# Reshaping a minibinder's interface with a bacterial oxidase family protein

The target was a pyridoxamine 5'-phosphate oxidase family protein from Coriobacteriales, or possibly one domain of it.

Target sequence: MAVNDNTSINGAGTSHRPMRRAEREVTDPTEIHQMLDEMHVVRIASTDADGPFIVPLNFGYEWDTTKGHPTTLPTLWLHSATQGRKVDAWHSNPKVALELDRPIGVTTGNFACAYSLDYESIMAWGTIHEVLDPDKKHHGLTCLMNHMAPGVPVEFKDEVVKRVAVWQVNISRLTTKQRETK

Its site combined a hydrophobic patch, formed by Leu141, Leu144, Met145 and Met148 on a helix and Val152 and Phe156 on the following loop, with strand residues such as Asn58 and His79 and several charged side chains. The binder, a 91-residue minibinder, met this surface with helices 1 and 3.

Starting binder sequence: GKLSKEELEEMYEDAMDNFKFIEAFVESFEKKGKKVNKKDVKKLKKAIKDAKKRLKKIYESNSDDLVKASEQVVKDSSKFFAWLRFLANNS

Predicted starting complex, target first:
Amino acid sequence: MAVNDNTSINGAGTSHRPMRRAEREVTDPTEIHQMLDEMHVVRIASTDADGPFIVPLNFGYEWDTTKGHPTTLPTLWLHSATQGRKVDAWHSNPKVALELDRPIGVTTGNFACAYSLDYESIMAWGTIHEVLDPDKKHHGLTCLMNHMAPGVPVEFKDEVVKRVAVWQVNISRLTTKQRETK
Amino acid sequence: GKLSKEELEEMYEDAMDNFKFIEAFVESFEKKGKKVNKKDVKKLKKAIKDAKKRLKKIYESNSDDLVKASEQVVKDSSKFFAWLRFLANNS
Repeated sequence: MAVNDNTSINGAGTSHRPMRRAEREVTDPTEIHQMLDEMHVVRIASTDADGPFIVPLNFGYEWDTTKGHPTTLPTLWLHSATQGRKVDAWHSNPKVALELDRPIGVTTGNFACAYSLDYESIMAWGTIHEVLDPDKKHHGLTCLMNHMAPGVPVEFKDEVVKRVAVWQVNISRLTTKQRETK
Repeated sequence: GKLSKEELEEMYEDAMDNFKFIEAFVESFEKKGKKVNKKDVKKLKKAIKDAKKRLKKIYESNSDDLVKASEQVVKDSSKFFAWLRFLANNS
């Protein structure tokens, strides 16, 4: 049986649960790339001795789709302070879950109470790793800036690069969906 | 429950680092960017500075409102990046 491999199953023994009614799973890499381009906040679920916690961050990403079919999943790039709970947690337990979303349409009127938003979301699972090599840190910050402010020239002084922690997220499984309500 | 004092401080420092990061990038862009109206860049820098002051005030009130503010900081940072992109592309 040839099950069409999509971005939600990447051989790690994780299961894929079908989406519920009124939602469409997105599997086309070009469409997923377009979704990522429009998203600017990632929410990262992490775990430490005090339990699970969630941190929202801006992000950059890279994903080679120039061959028409990506052979890997996107890599996300993050920055942070050099100290803190999330820094300690990621060093001790790099397994993370990610959520990104955005609204894609809202029909509003004073009494057209369509509080059902049309939206897109991405869920991902993977590992997060601090990048210490200055060239790789610069690369990650460049990916972040190219995503957050495309077309703006990117230049960081070495002093800025030294003062931030840069993180690479290696995604092992990713699912996407679009929901249109009504 | 309530977040500990240490958890609040960590959230504050992390949120502040988001503003400091975009602030440093805007300053670098101002010095080496394309033809961009310097008054418009100064407005963006002021908006970031004002956002940092509001975050500091929330933190100094020792308020659980910092949790909500932390998410809003990341959204505000995204808007500051979008604002910079707009200035760079429409100069």

All structures and effects on binding were computed predictions, not measurements. Each design was made from the best one so far, the incumbent, and compared with it. Swaps always refer to binder residues.

## 1. Glu71Lys and Ala88Met

Versus the starting design, the variant with Glu71Lys and Ala88Met, both in helix 3, was predicted to be a far weaker binder. Glu71 had formed a salt bridge with the target's Arg43, whereas lysine found no lasting partner. Met88 packed against the target's Val152 and Pro153, where alanine had only grazed Val152. Placing a positive charge near an arginine was the likelier problem, although neither swap was tested alone. Both were dropped.

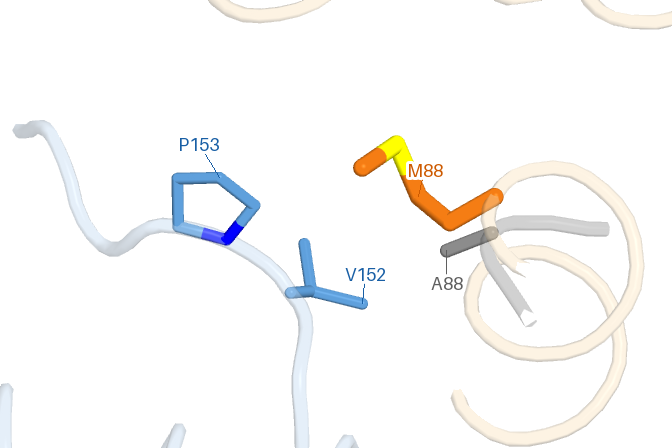
Ala88Met beside the target's Val152 and Pro153, with the old side chain in gray, the new one in orange and target residues in blue. Each close-up shows one of several predicted models, with close polar atoms joined by dashes; the text follows the consensus of the predictions, so the two can differ.

## 2. Glu10Asp

The computed comparison of Glu10Asp with the incumbent came out about flat for binding. Both side chains rested against the target's Gly84 from helix 1. Aspartate keeps the negative charge while being one carbon shorter, so the extra reach appeared unnecessary. The starting design stayed.

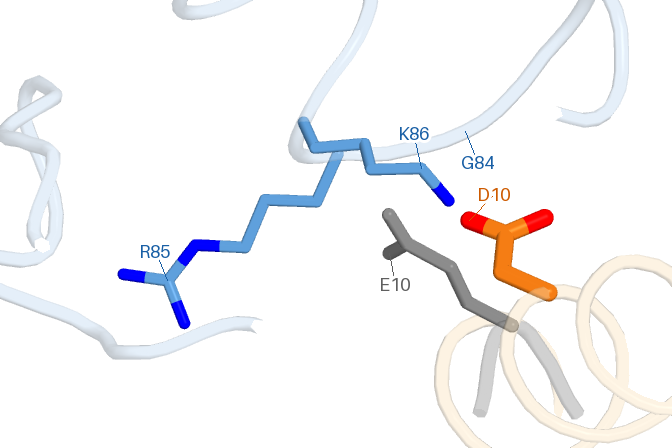
Glu10Asp beside the target's Gly84, Arg85 and Lys86.

## 3. Glu10Asn, Phe25Asn, Phe29Thr and Lys32Glu

The complex bearing Glu10Asn, Phe25Asn, Phe29Thr and Lys32Glu, all in helix 1, was predicted to be looser than the incumbent's. Phe25 had covered the target's Met145, Val152, Val154 and Phe156, but Asn25 reached only Met145. Thr29 kept just a trace of the packing on Val152, and Glu32 replaced a salt bridge to the target's Glu155 with a pairing of like charges. Asn10 added contact with the target's Arg85. Lost packing and repulsion could each have contributed, and none of the swaps was kept.

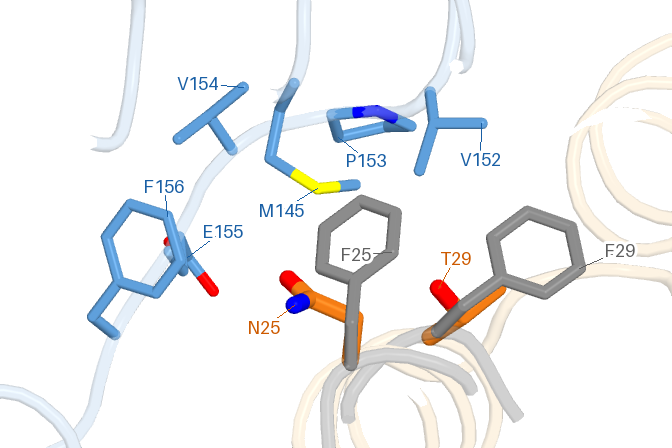
Phe25Asn and Phe29Thr with the target's Met145 and the stretch from Val152 to Phe156.

## 4. Phe29Leu

With Phe29Leu, the binder was predicted to hold the target less firmly. The phenylalanine ring had lain against the target's Val152, while leucine merely brushed the neighbouring Pro153. Leucine is also hydrophobic, so reach or shape seemed to matter in this setting. New contacts elsewhere, including a hydrogen bond from the binder's Asn18 to the target's His79, did not compensate, and Phe29 stayed.

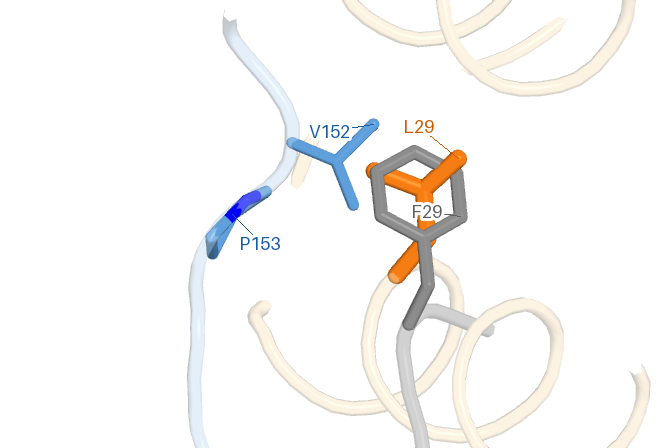
Phe29Leu beside the target's Val152 and Pro153.

## 5. Leu84Tyr and Asn89Ala

Against the incumbent, the variant with Leu84Tyr and Asn89Ala in helix 3 was modelled as by far the weaker binder. Leu84 had packed against the target's Val152, and Asn89 had no steady partner at this stage. The variant could not be placed reliably on the target, leaving no new contacts to inspect. A bulky tyrosine may have crowded the target's loop, but that remained a guess. Both swaps were discarded.

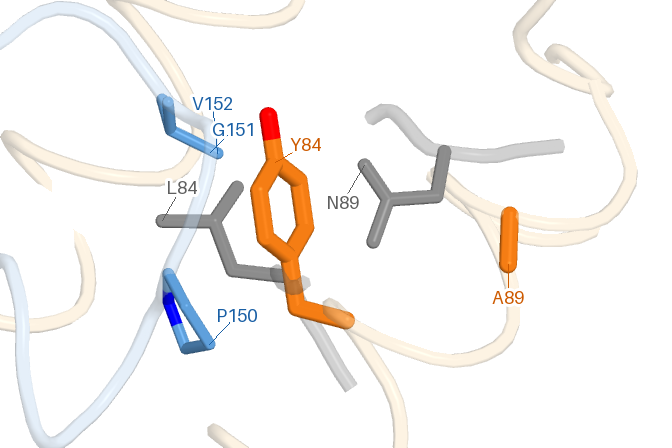
Leu84Tyr and Asn89Ala with the target's Pro150, Gly151 and Val152.

## 6. Ser77Asn

Set against the incumbent, Ser77Asn had a roughly neutral computed effect on binding. At this helix 3 position, serine and asparagine alike only skimmed the target's Asn58, so the amide seemed to add nothing. Elsewhere the binder's Phe21 lost contact with the target's Leu144, at no evident cost. Serine was retained.

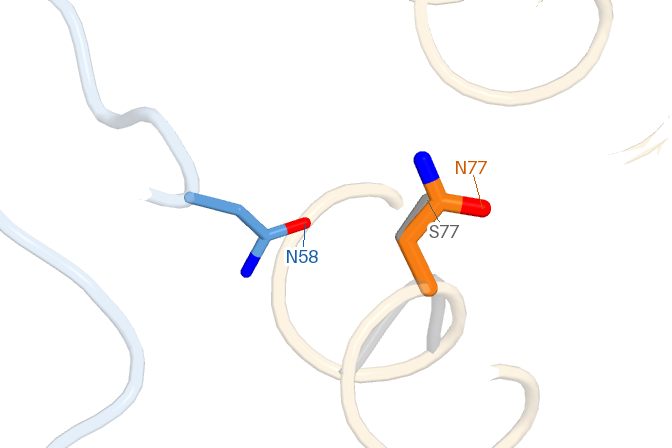
Ser77Asn beside the target's Asn58.

## 7. Ser78Thr

The complex formed with the Ser78Thr binder was predicted to be tighter than the incumbent's. Ser78, in helix 3, had hydrogen-bonded to the target's Asn58. Threonine preserved that bond and also packed against the target's His40 and Met148. Its extra methyl group probably filled a little space while the hydroxyl went on doing the same job. This design became the incumbent.

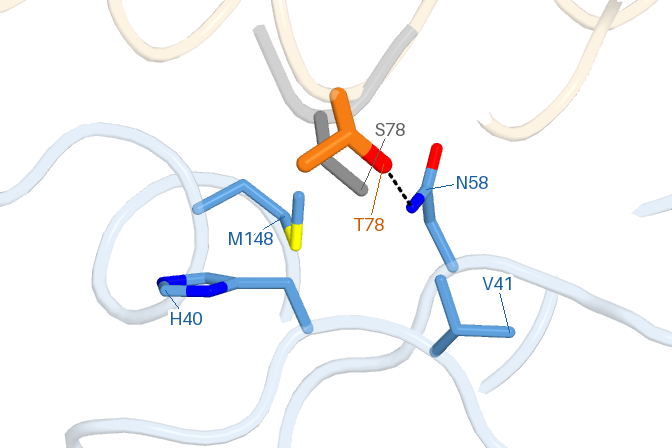
Ser78Thr among the target's His40, Val41, Asn58 and Met148.

## 8. Asp14His and Phe81Met

With Asp14His and Phe81Met, the binder's predicted hold on the target was far less firm. In helix 1, Asp14 had made a salt bridge to the target's Lys86 and a hydrogen bond to the backbone of its Ala81. In helix 3, Phe81 had rested on the target's Met145 and Met148. No dependable arrangement emerged for the variant, so the loss of the charge, the ring or both could have been responsible. Neither swap went forward.

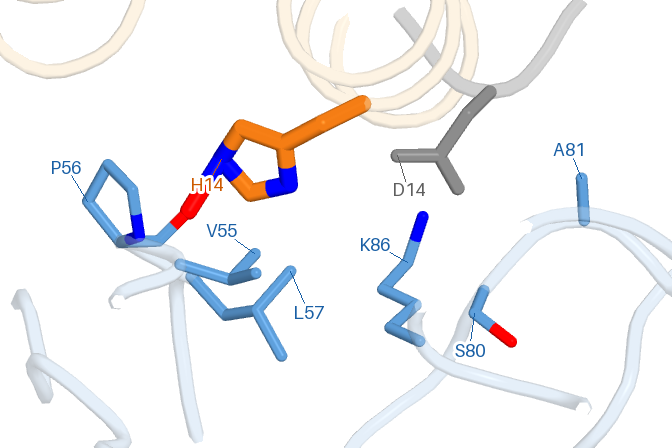
Asp14His with nearby target residues, including Ser80, Ala81 and Lys86.

## 9. Ser77Gln

Versus the incumbent, the Ser77Gln variant was expected to be the weaker binder. Glutamine, like serine, made only glancing contact with the target's Asn58. Elsewhere the binder's Val74 came away from the target's Leu57, while the binder's Asn18 settled against the target's His79. The longer side chain may have shifted the fit, but its own contacts did not explain the result. The swap was dropped.

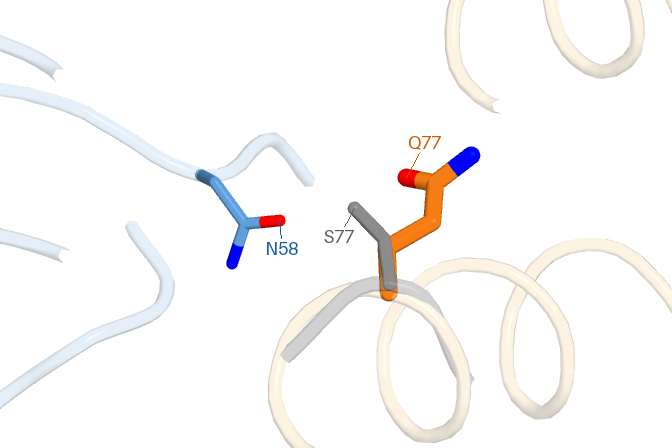
Ser77Gln beside the target's Asn58.

## 10. Phe25Glu, Lys34Pro, Phe81Leu and Ala88Ser

The computed outcome for Phe25Glu, Lys34Pro, Phe81Leu and Ala88Ser together was negative for binding. Glu25 still touched the target's Met145 and Phe156 but lost Val152 and Val154, and the binder's Phe29 lost its packing on the same target loop. Leu81 and the loop residue Pro34 kept their predecessors' partners. Ser88 gained a hydrogen bond to the backbone of the target's Gly151 and packed against Val152. A charge beside hydrophobic residues, or a smaller side chain at position 81, may have outweighed those gains. The incumbent stood.

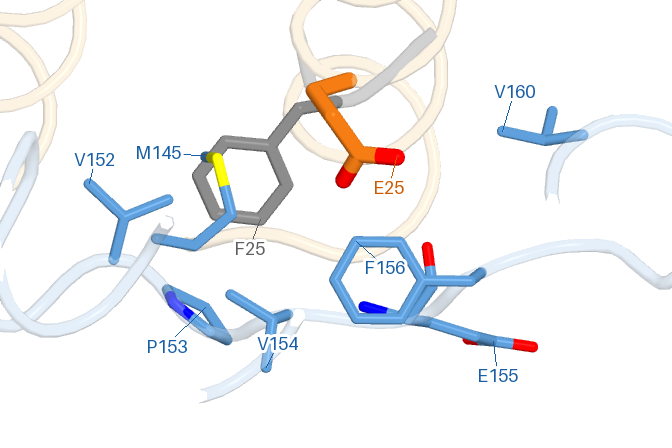
Phe25Glu with the target's Met145, Val160 and the stretch from Val152 to Phe156.

## 11. Asn18Asp and Phe81Asp

The complex bearing Asn18Asp and Phe81Asp was predicted to be far looser than the incumbent's. Asn18, in helix 1, had scarcely reached the target's His79, whereas Phe81 had sat on the target's Met145 and Met148. The variant's position was too uncertain for contacts to be read. Burying a carboxylate against methionines means stripping away its water with little in return, which made Asp81 the more plausible cause. Both swaps were left behind.

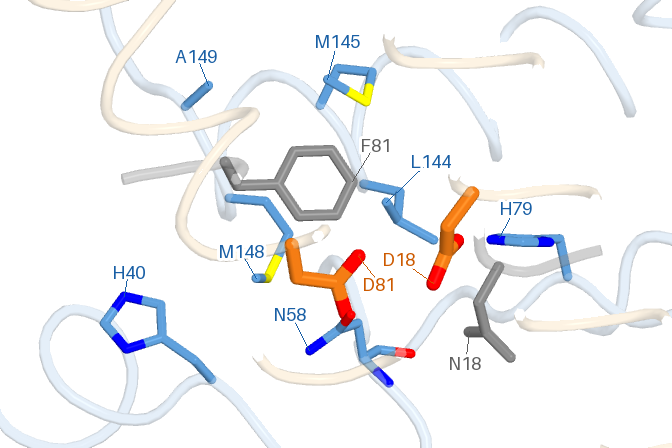
Phe81Asp and Asn18Asp laid onto the earlier design's pose, with target residues including His79, Met145 and Met148.

## 12. Phe25Gln and Phe81Tyr

With Phe25Gln and Phe81Tyr, the binder was predicted to hold the target more firmly. Tyr81 kept an aromatic ring on the target's Met145 and Met148 and extended to its Asn58 and Leu144. Gln25 retained the target's Met145 and Phe156, as glutamate had, but without a charge, and the binder's Phe29 lost its packing on the target's Pro153. A ring with a polar tip plausibly suited this border between hydrophobic and polar surface, though neither swap was isolated. Both joined Thr78 in the new incumbent.

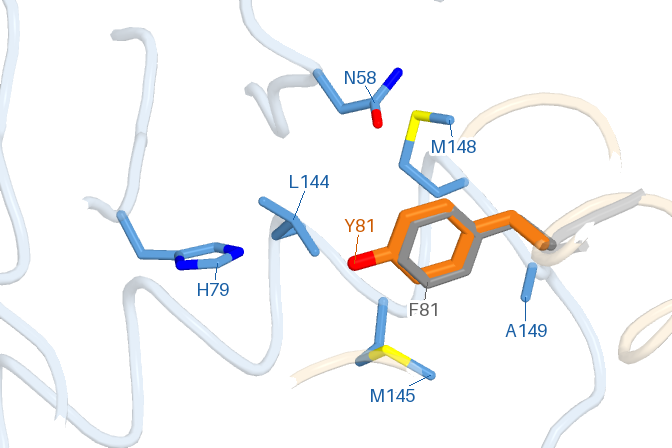
Phe81Tyr among target residues including Asn58, Leu144, Met145 and Met148.

## 13. Glu6Lys, Glu10Asp, Ala24Asp and Ser28Val

Versus the incumbent, the variant with Glu6Lys, Glu10Asp, Ala24Asp and Ser28Val along helix 1 was predicted to be the stronger binder. Lys6 hydrogen-bonded to the target's Gln83, where glutamate had lacked a stable contact. Asp24 kept alanine's packing on the target's Val160 and added a salt bridge to its Arg163. Val28 lay against the target's Pro153 and Glu155, whereas serine had hardly reached Glu155.

Asp10 stayed on the target's Gly84 but gave up a hydrogen bond that Glu10 had by then made to the backbone of its Arg85. The binder's Glu7 also came near the target's like-charged Asp50. The new contacts apparently outweighed these costs, with no single swap able to take the credit. All four were carried forward.

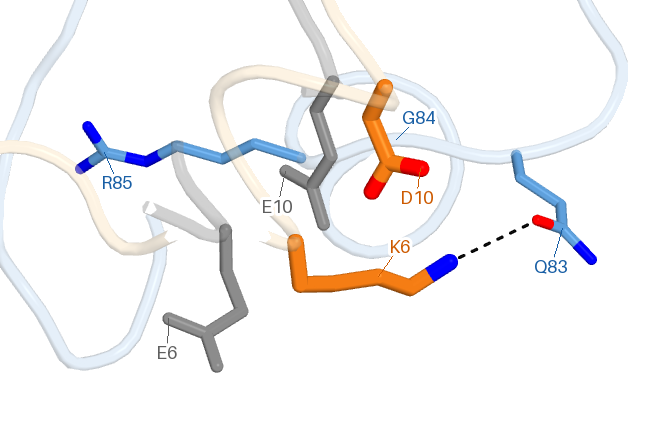
Glu10Asp and Glu6Lys beside the target's Gln83, Gly84 and Arg85.

## 14. Ser4Thr and Phe29Leu

The computed comparison of Ser4Thr plus Phe29Leu with the incumbent was essentially flat for binding. Position 4, in a loop, had no regular target partner with either residue. At position 29, both side chains only grazed the target's Val152 and Pro153. Phe29Leu had been unfavorable in design 4, but the ring's packing had since faded, so there was probably little left to lose. Neither swap was adopted.

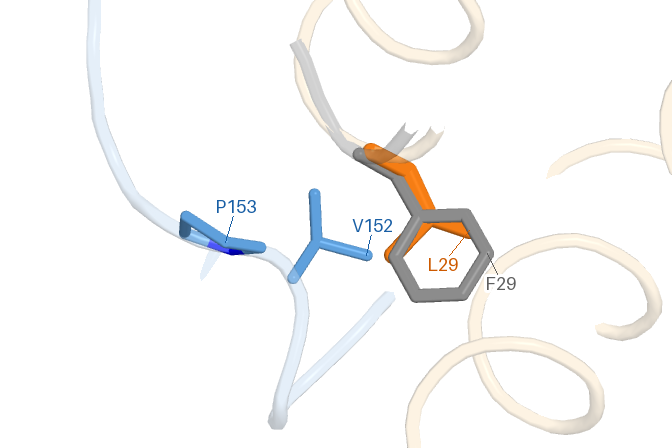
Phe29Leu near the target's Val152 and Pro153.

## 15. Asp40Glu and Leu84Met

The complex bearing Asp40Glu and Leu84Met was predicted to be about as tight as the incumbent's. Neither acid at position 40, in helix 2, engaged the target consistently. Met84 packed against the target's Val152 as leucine had, suggesting that a hydrophobic side chain of similar size served equally well. The incumbent was unchanged.

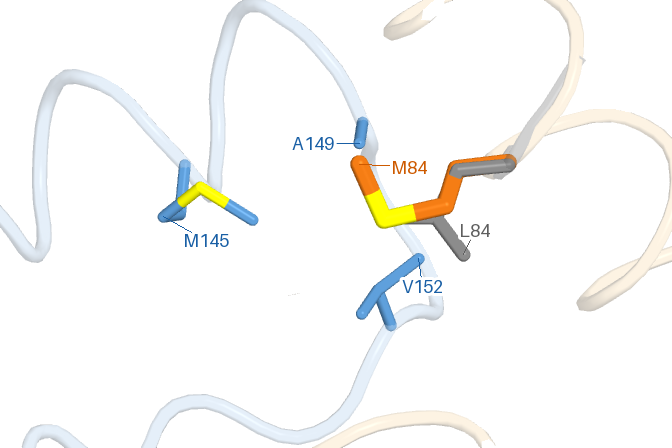
Leu84Met with the target's Met145, Ala149 and Val152.

## The best design and what the target wanted

Design 13 was the best overall and was predicted to bind far better than the start. It carried Glu6Lys, Glu10Asp, Ala24Asp, Phe25Gln, Ser28Val, Ser78Thr and Phe81Tyr, and its interface was modelled with confidence.

Final binder sequence: GKLSKKELEDMYEDAMDNFKFIEDQVEVFEKKGKKVNKKDVKKLKKAIKDAKKRLKKIYESNSDDLVKASEQVVKDSTKFYAWLRFLANNS

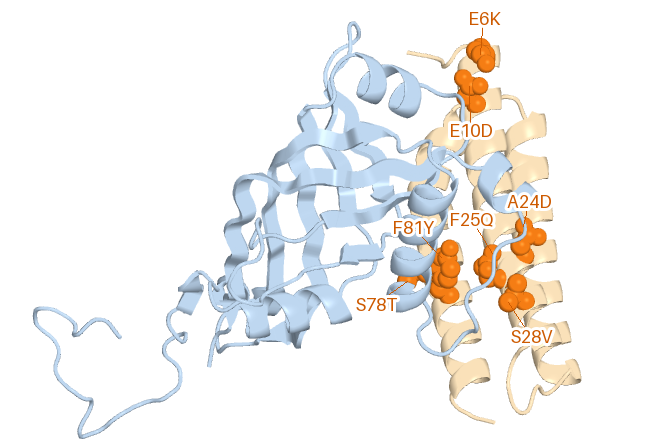
The whole final complex, with the target in pale blue, the binder in pale orange and side chains that differ from the start as orange spheres.

The predictions favored aromatic rings against the target's hydrophobic patch. The binder's Phe21 and Tyr81 supplied them, and every design that removed the ring at position 81 fared worse, though always alongside other swaps. The binder's Val74 added packing on the target's Val41, Pro56 and Leu57, but like Phe21 it was never varied. The clearest single preference was threonine at binder position 78, which combined packing with a hydrogen bond to the target's Asn58. Leucine or methionine suited position 84, and serine or asparagine suited position 77.

Around that core, the favored binder matched the target's charges, pairing its own Asp14, Asp24 and Lys32 with the target's Lys86, Arg163 and Glu155, respectively. It also had a hydrogen-bonding lysine at position 6, a neutral glutamine at 25 and a small hydrophobic valine at 28.

The predictions argued against glutamine at binder position 77, and against leucine at 29 while the ring there was well packed. Less certainly, because these swaps came in groups, they disfavored reversing the charge at 32 or 71, removing the acid at 14, placing tyrosine at 84, and putting an acid against the hydrophobic patch at 25 or 81.